# Tuning an antibody Fv against an OmpR/PhoB-type domain

The starting design was an antibody Fv set across the helices, strands and loops of an OmpR/PhoB-type domain-containing protein from Bacteroidota. All structures and outcomes here were computed, and none was tested by experiment.

Target: MFNAQERQLVINKNTIDLTGTEARLLLIFASSPNQTIERSRLQKEIWEDEGVIVGRSLDMFISKLRKKLEPDPNISIVVIRGKGYKLEISATPF

Starting design: VH: QVQLQESGPGLVKPSQTLSLTCTVSAYSYSSRVEDNWIRQHPGKGLEWIGYIDNDGDTSYNPSLKSRVTISRDTSKNQFSLKLSSVTAADTAVYYCARLDNRRSKFSWGQGTTLTVSS VL: DIQMTQSPSSLSASVGDRVTITCRASQNVYFLYAWYQQKPGKVPKPLIYSADFLRSGVPSRFSGSGSGTDFTLTISSLQPEDVATYFCHQGYSITDTFGAGTKLELK

The predicted pose of the binder on its target:
Amino acid sequence: MFNAQERQLVINKNTIDLTGTEARLLLIFASSPNQTIERSRLQKEIWEDEGVIVGRSLDMFISKLRKKLEPDPNISIVVIRGKGYKLEISATPF
Amino acid sequence: QVQLQESGPGLVKPSQTLSLTCTVSAYSYSSRVEDNWIRQHPGKGLEWIGYIDNDGDTSYNPSLKSRVTISRDTSKNQFSLKLSSVTAADTAVYYCARLDNRRSKFSWGQGTTLTVSS
Amino acid sequence: DIQMTQSPSSLSASVGDRVTITCRASQNVYFLYAWYQQKPGKVPKPLIYSADFLRSGVPSRFSGSGSGTDFTLTISSLQPEDVATYFCHQGYSITDTFGAGTKLELK
């Protein structure tokens, strides 16, 4: 369960705090589950419109977000080679 | 932990088809894996051969593409490499490896030596 | 196809030295690269993969830096057990590419 306004992720009844960038990334992915989101769209929606891209990388923020999502086996953010990322929600349990 | 084990003949004659199998023995379903074949010629670096993903889609090294087939047998938790029309230049240690895209984790098998000789 | 140019091809250094190995990609691979260590007679071992800085069990003397087209692997204080061949790798494109390797030896 994700609360974008509170920047919180709840997995197995544990509350995990998200940074502002992590919460915004997750909101974008949660609005388009199981769909590839191009790298350029993620960059634009997170940083170019707000001018906050300084010494930071999409891939490093995705990596941090993936680690926070790791306790939930039914969701993952996967790399789509040459394109971007996708939030996958599994219909089949692990 | 994911464990991978290569198996194959060890010796193949020129012009024949090399056939290798990798058995994946750890019980873990991941939303995305890429199962790879990688080889290393004697005293040389690593050469990626190709992979097969969860959907059965393949990607191959362009220099080998005309001779390579990678396939999966999901009922046996196996994936295989076939390399046709082999020559002495195909002598190498062959590794299988699994990329778990969910965890960004790359797990390698132990490697198996394949020699192409008359 | 993305080419990975690795330098130097071989390197000799003393225990305690700072060692730097570089890799250049022919196209932007962002942070979607890796560094591997292969000791003689052993399988390759990942040191850094994707945007993860260090894999579990990798000594803190190893570090990676750079993104896009230019990357480095640094060993801050060389130890005898670091004698190995080191490879860079890109996994951004639909094909994978390795660098030719850097053979690291003790003086």

HC and LC mark the binder's heavy and light chains, each numbered sequentially; unprefixed residues belong to the target. HC E34 and LC D96 formed salt bridges with the loop residue R81, while LC Y92 lay against neighbouring G82. HC R32 and HC N101 met the strands around V78, and the first two light-chain CDR loops faced the helical residues R39, D59, M60 and S63. Each trial altered the template, meaning the best design so far.

## The R81 loop and the strands

Trial 1, LC D52Y+Y92F+D96T, scored far below the template. In the template, LC D52 hydrogen-bonded to S63, LC Y92 shared a backbone hydrogen bond with G82, and LC D96 paired with R81. The variant could not be placed reliably, so its contacts were unknown, but removing two carboxylates from polar partners may have been costly.

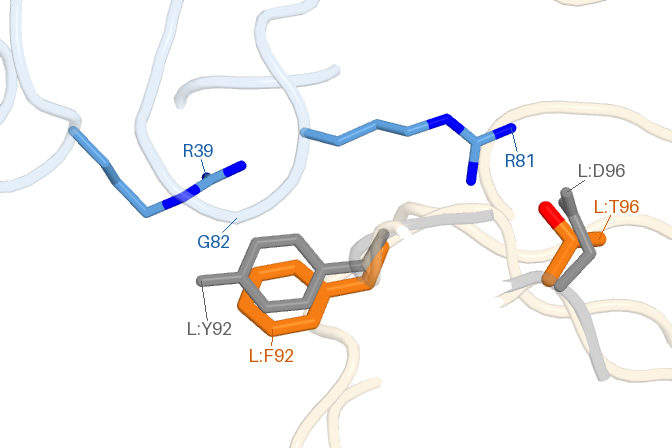
LC Y92F+D96T overlaid on the template's pose near R39, R81 and G82, with old side chains gray, new ones orange and target residues blue. Dashes in these pictures mark polar contacts in a single prediction; the description keeps to bonds found in a majority of the models.

Trial 2, HC N101I+R103L, also scored below the template. In CDR-H3, HC N101 had hydrogen-bonded to R66 and the V79 backbone, and HC R103 had formed a salt bridge with E70. No dependable pose emerged, and neither aliphatic replacement could have made polar side-chain bonds.

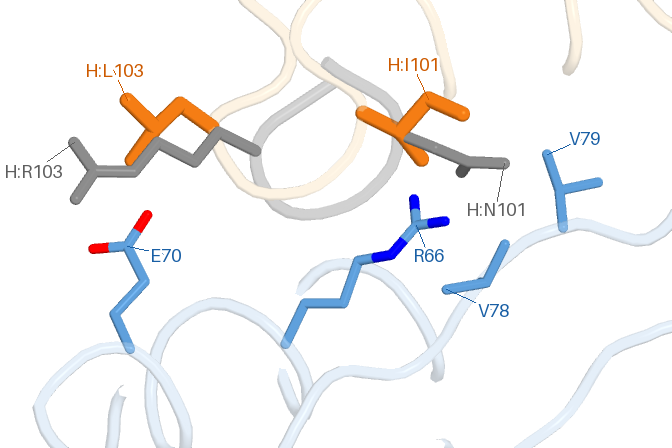
HC N101I+R103L beside R66, E70, V78 and V79.

In trial 3, HC S31L+R32S+N101S came in below the template. HC S31 had only grazed the target, whereas HC R32 had covered V78 and paired with E88. The pose was uncertain, but serines at HC 32 and 101 were plausibly too short to reach the old partners.

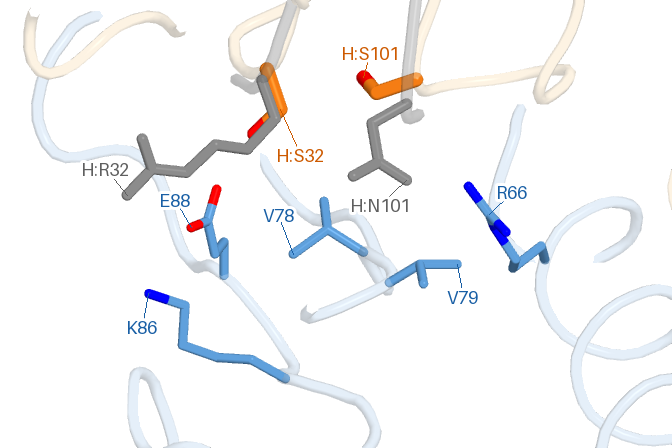
HC R32S+N101S overlaid on the template's pose near R66, V78, V79, K86 and E88.

## The helical face and CDR-L3

Trial 4 combined LC Y30W+F31V+D52Y and scored far below the template. LC Y30 had rested on R39, and LC F31 on S57, D59 and M60. The variant's placement was unresolved. Both large drops so far included LC D52Y, hinting that a bulky ring suited the site beside S63 poorly.

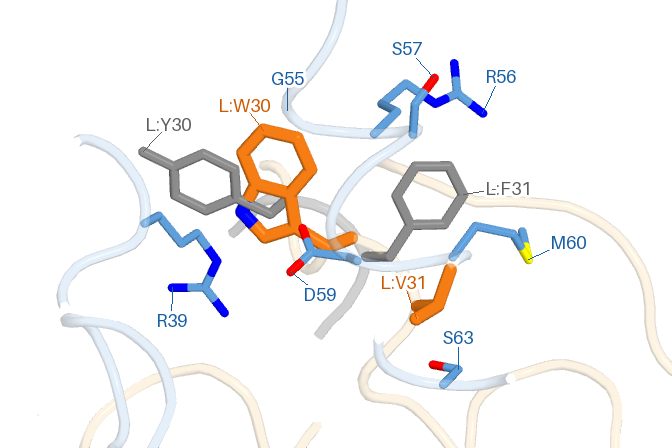
LC Y30W+F31V with R39, D59, M60 and nearby target residues.

HC E34D+LC Y92F, trial 5, scored below the template. Though conservative, these substitutions left no trustworthy pose. Aspartate is one methylene shorter than glutamate and may have strained the salt bridge to R81; the lost tyrosine hydroxyl could also have mattered.

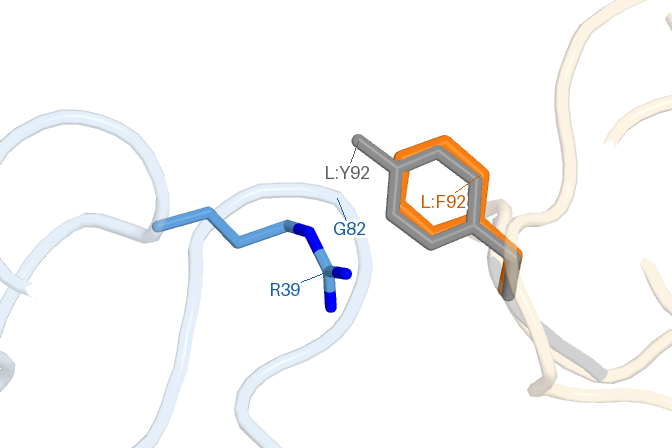
LC Y92F beside R39 and G82.

Trial 6, LC Y92E+I94V, fell far below the template. LC I94 had made only glancing contact with R81, so suspicion rested more on exchanging the ring over G82 for a charged side chain. Without a reliable pose, this remained an inference.

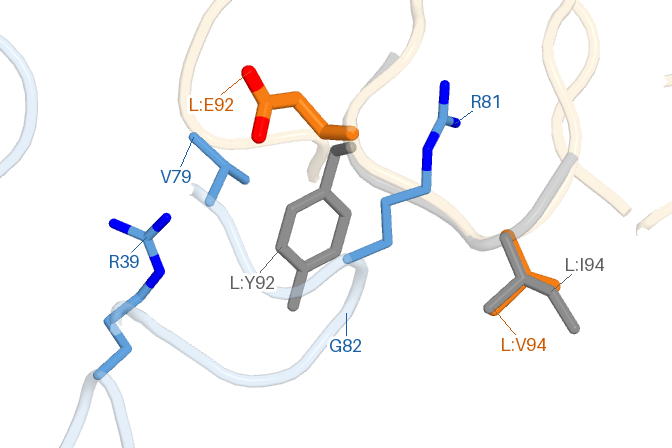
LC Y92E+I94V overlaid on the template's pose near R39, V79, R81 and G82.

With HC S31D+LC A51V+LC G91S, trial 7 scored below the template. LC A51 had touched M60, and the LC G91 backbone had hydrogen-bonded to R81. The new acid at HC 31 might have been repelled by nearby E88, but the variant's position was too uncertain to tell.

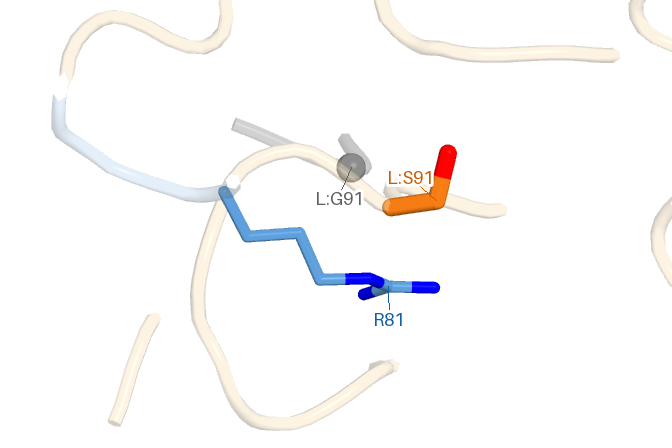
LC G91S beside R81.

Trial 8, LC F31N+Y92I+D96W, ended far below the template. It removed the rings against M60 and G82 and replaced an acidic partner of R81 with a bulky indole. Any of these could explain why the model found no convincing placement.

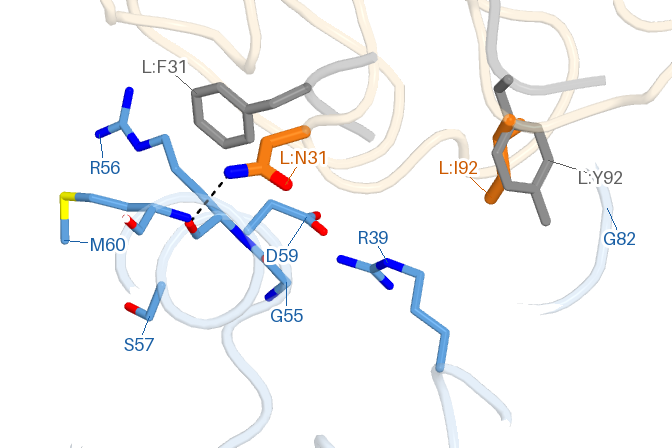
LC F31N+Y92I with R39, D59, M60, G82 and nearby target residues.

## CDR-L1 and its neighbours

Trial 9, HC S28G+HC S30T+LC F31M, scored above the template and replaced it. Neither heavy-chain position had a persistent target contact before or after. LC M31 kept the backbone hydrogen bond to D59 and the packing against D59 and M60, but left S57, and LC G91 lost its bond to R81. Flexible methionine seemed an adequate substitute for the ring, although these contacts did not explain the gain.

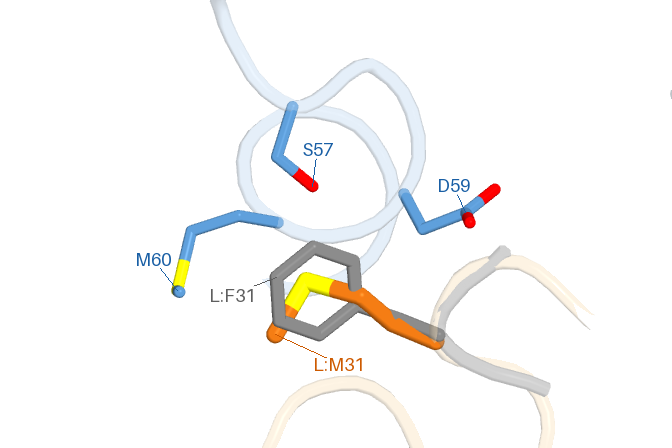
LC F31M beside S57, D59 and M60.

Trial 10, LC Y30H+G91E+S93N, scored far below the new template. Here LC Y30 lay against R39, LC G91 only brushed R81, and the LC S93 backbone bonded to R81. No pose was reliable. Histidine may have covered R39 less well, or the glutamate may have crowded the acids already around R81.

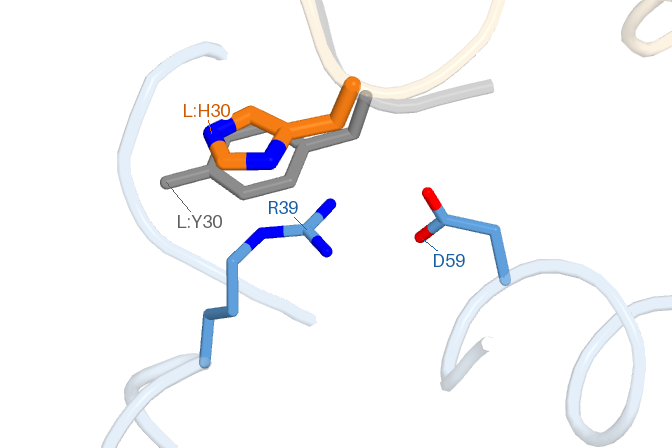
LC Y30H overlaid on the template's pose near R39 and D59.

## CDR-H3 and CDR-L2

In trial 11, HC S104M+LC G91I scored above the template and was carried forward. HC 104 traded a hydrogen bond to R66 for packing against R66 and V79, while LC I91 still only skimmed R81. Elsewhere, HC R102 gained a hydrogen bond to S76 and LC A51 left M60. Methionine's nonpolar contact with the valine and the arginine's stem was the likelier benefit, though it was not tested alone.

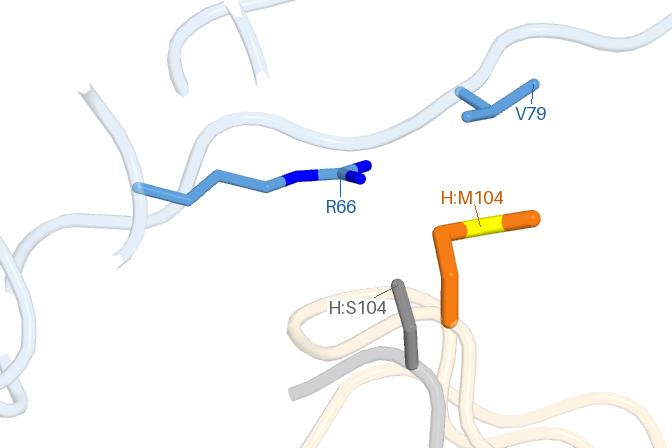
HC S104M beside R66 and V79.

HC R103T+LC A51L+LC S93N, trial 12, scored above the template and succeeded it. LC L51 reached D59 and made a backbone hydrogen bond to S63, and LC N93 kept the backbone bond to R81. HC T103 gave up the E70 salt bridge, and HC R102 lost its hydrogen bonds to E70, D72 and S76. In exchange, HC N101 paired backbone to backbone with V79 and HC R32 reached I80. The E70 bridge thus appeared dispensable, which pointed to HC N101I as the likelier problem in trial 2.

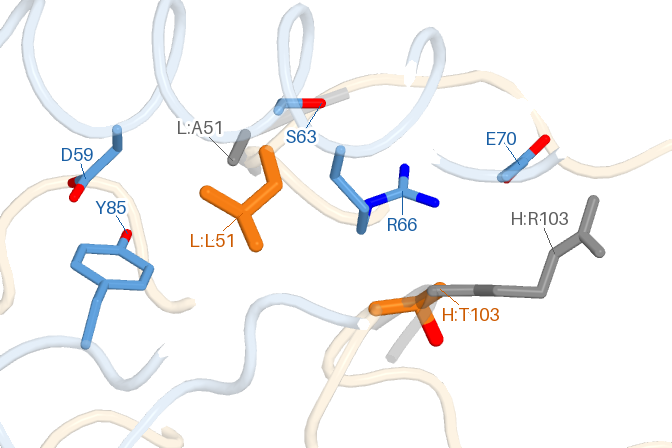
LC A51L+HC R103T with D59, S63, R66, E70 and Y85.

## Across both chains

Trial 13, HC R32S+LC D96I, scored below the template. HC S32 hydrogen-bonded to E88 and removed a positive charge near K86, but gave up the arginine's packing against V78 and I80. LC I96 touched R81 without a salt bridge. HC M104 and LC I94 gained contacts with R81, while HC E34 and HC Y51 lost packing there and HC Y29 lost its packing against P73. The new contacts apparently did not repay the lost coverage and charge pairing.

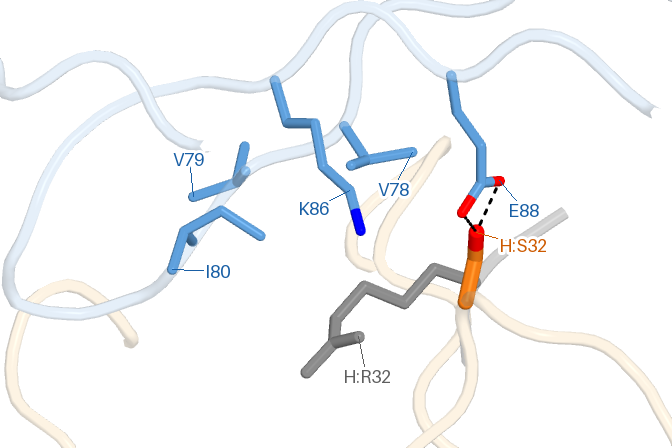
HC R32S beside V78, V79, I80, K86 and E88.

Trial 14, HC Y29L+LC Y30L+LC L51D, dropped far below the template and could not be positioned with confidence. It removed the tyrosines against P73 and R39. It also put an acid where leucine had touched D59, probably inviting repulsion.

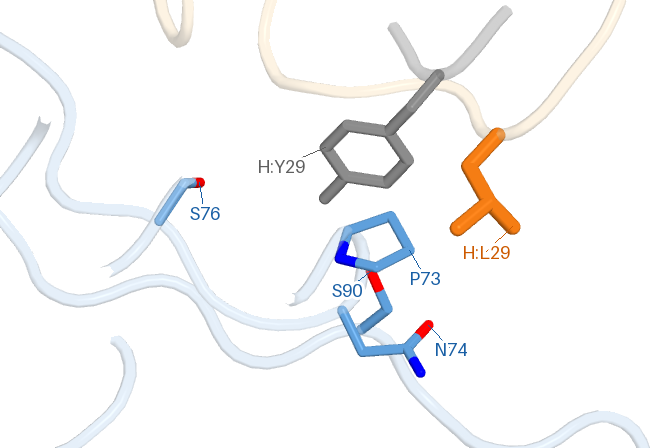
HC Y29L beside P73, N74, S76 and S90.

Trial 15, HC Y51Q+LC L32R+LC D52S, scored above the template and took its place. LC 32, previously against V79, now formed a salt bridge with D59 and a hydrogen bond with Y85. HC 51 exchanged packing against R81 for a hydrogen bond, and HC L99 and HC M104 closed against that arginine. LC L51 gained contact with M60, while LC M31 left D59 and LC S52 gave up a salt bridge that the aspartate had by then formed with K67. Pairing D59 with a positive charge was a plausible source of the gain, though the substitutions were not separated.

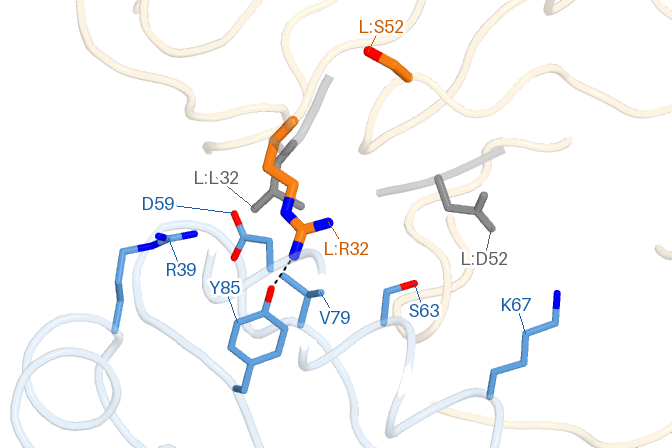
LC L32R+D52S with R39, D59, S63, K67, V79 and Y85.

## What the target wants

The best design came from trial 15 and retained the substitutions of trials 9, 11 and 12. It scored far above the starting design, with moderate confidence in its predicted interface.

Final design: VH: QVQLQESGPGLVKPSQTLSLTCTVSAYGYTSRVEDNWIRQHPGKGLEWIGQIDNDGDTSYNPSLKSRVTISRDTSKNQFSLKLSSVTAADTAVYYCARLDNRTMKFSWGQGTTLTVSS VL: DIQMTQSPSSLSASVGDRVTITCRASQNVYMRYAWYQQKPGKVPKPLIYSLSFLRSGVPSRFSGSGSGTDFTLTISSLQPEDVATYFCHQIYNITDTFGAGTKLELK

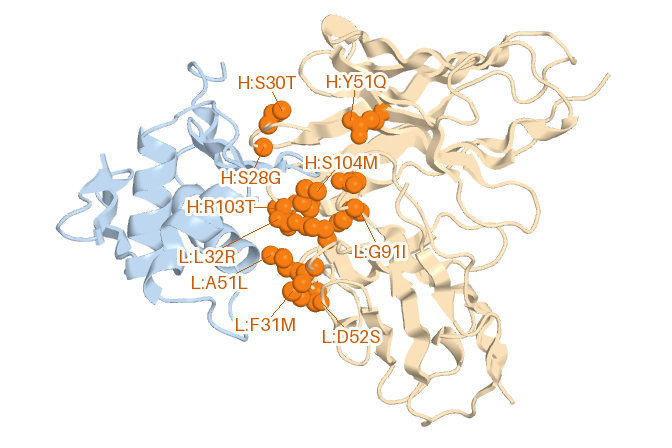
The final complex, with the target pale blue, the binder pale orange and side chains that differ from the start as orange spheres.

The predictions favored enclosing R81 with acids at HC 34 and LC 96, a hydrogen-bonding side chain at HC 51, nonpolar packing from HC L99, HC M104 and LC I94, and backbone bonds from CDR-L3. Along the strands, they favored asparagine at HC 101 against V79 and a long arginine at HC 32 spanning V78, I80 and E88. On the helical face, the preferred combination was arginine at LC 32 opposite D59, leucine at LC 51 against D59 and M60, and methionine at LC 31. Tyrosines remained at LC 30, LC 92 and HC 29, covering R39, G82 and P73.

The predictions argued against replacing those tyrosines, shortening or removing the acids around R81, and placing an acid at LC 51 or a bulky ring at LC 52. The salt bridges to E70 and K67 appeared expendable. Because every trial changed several residues, these preferences are firmer for the combinations than for any single substitution.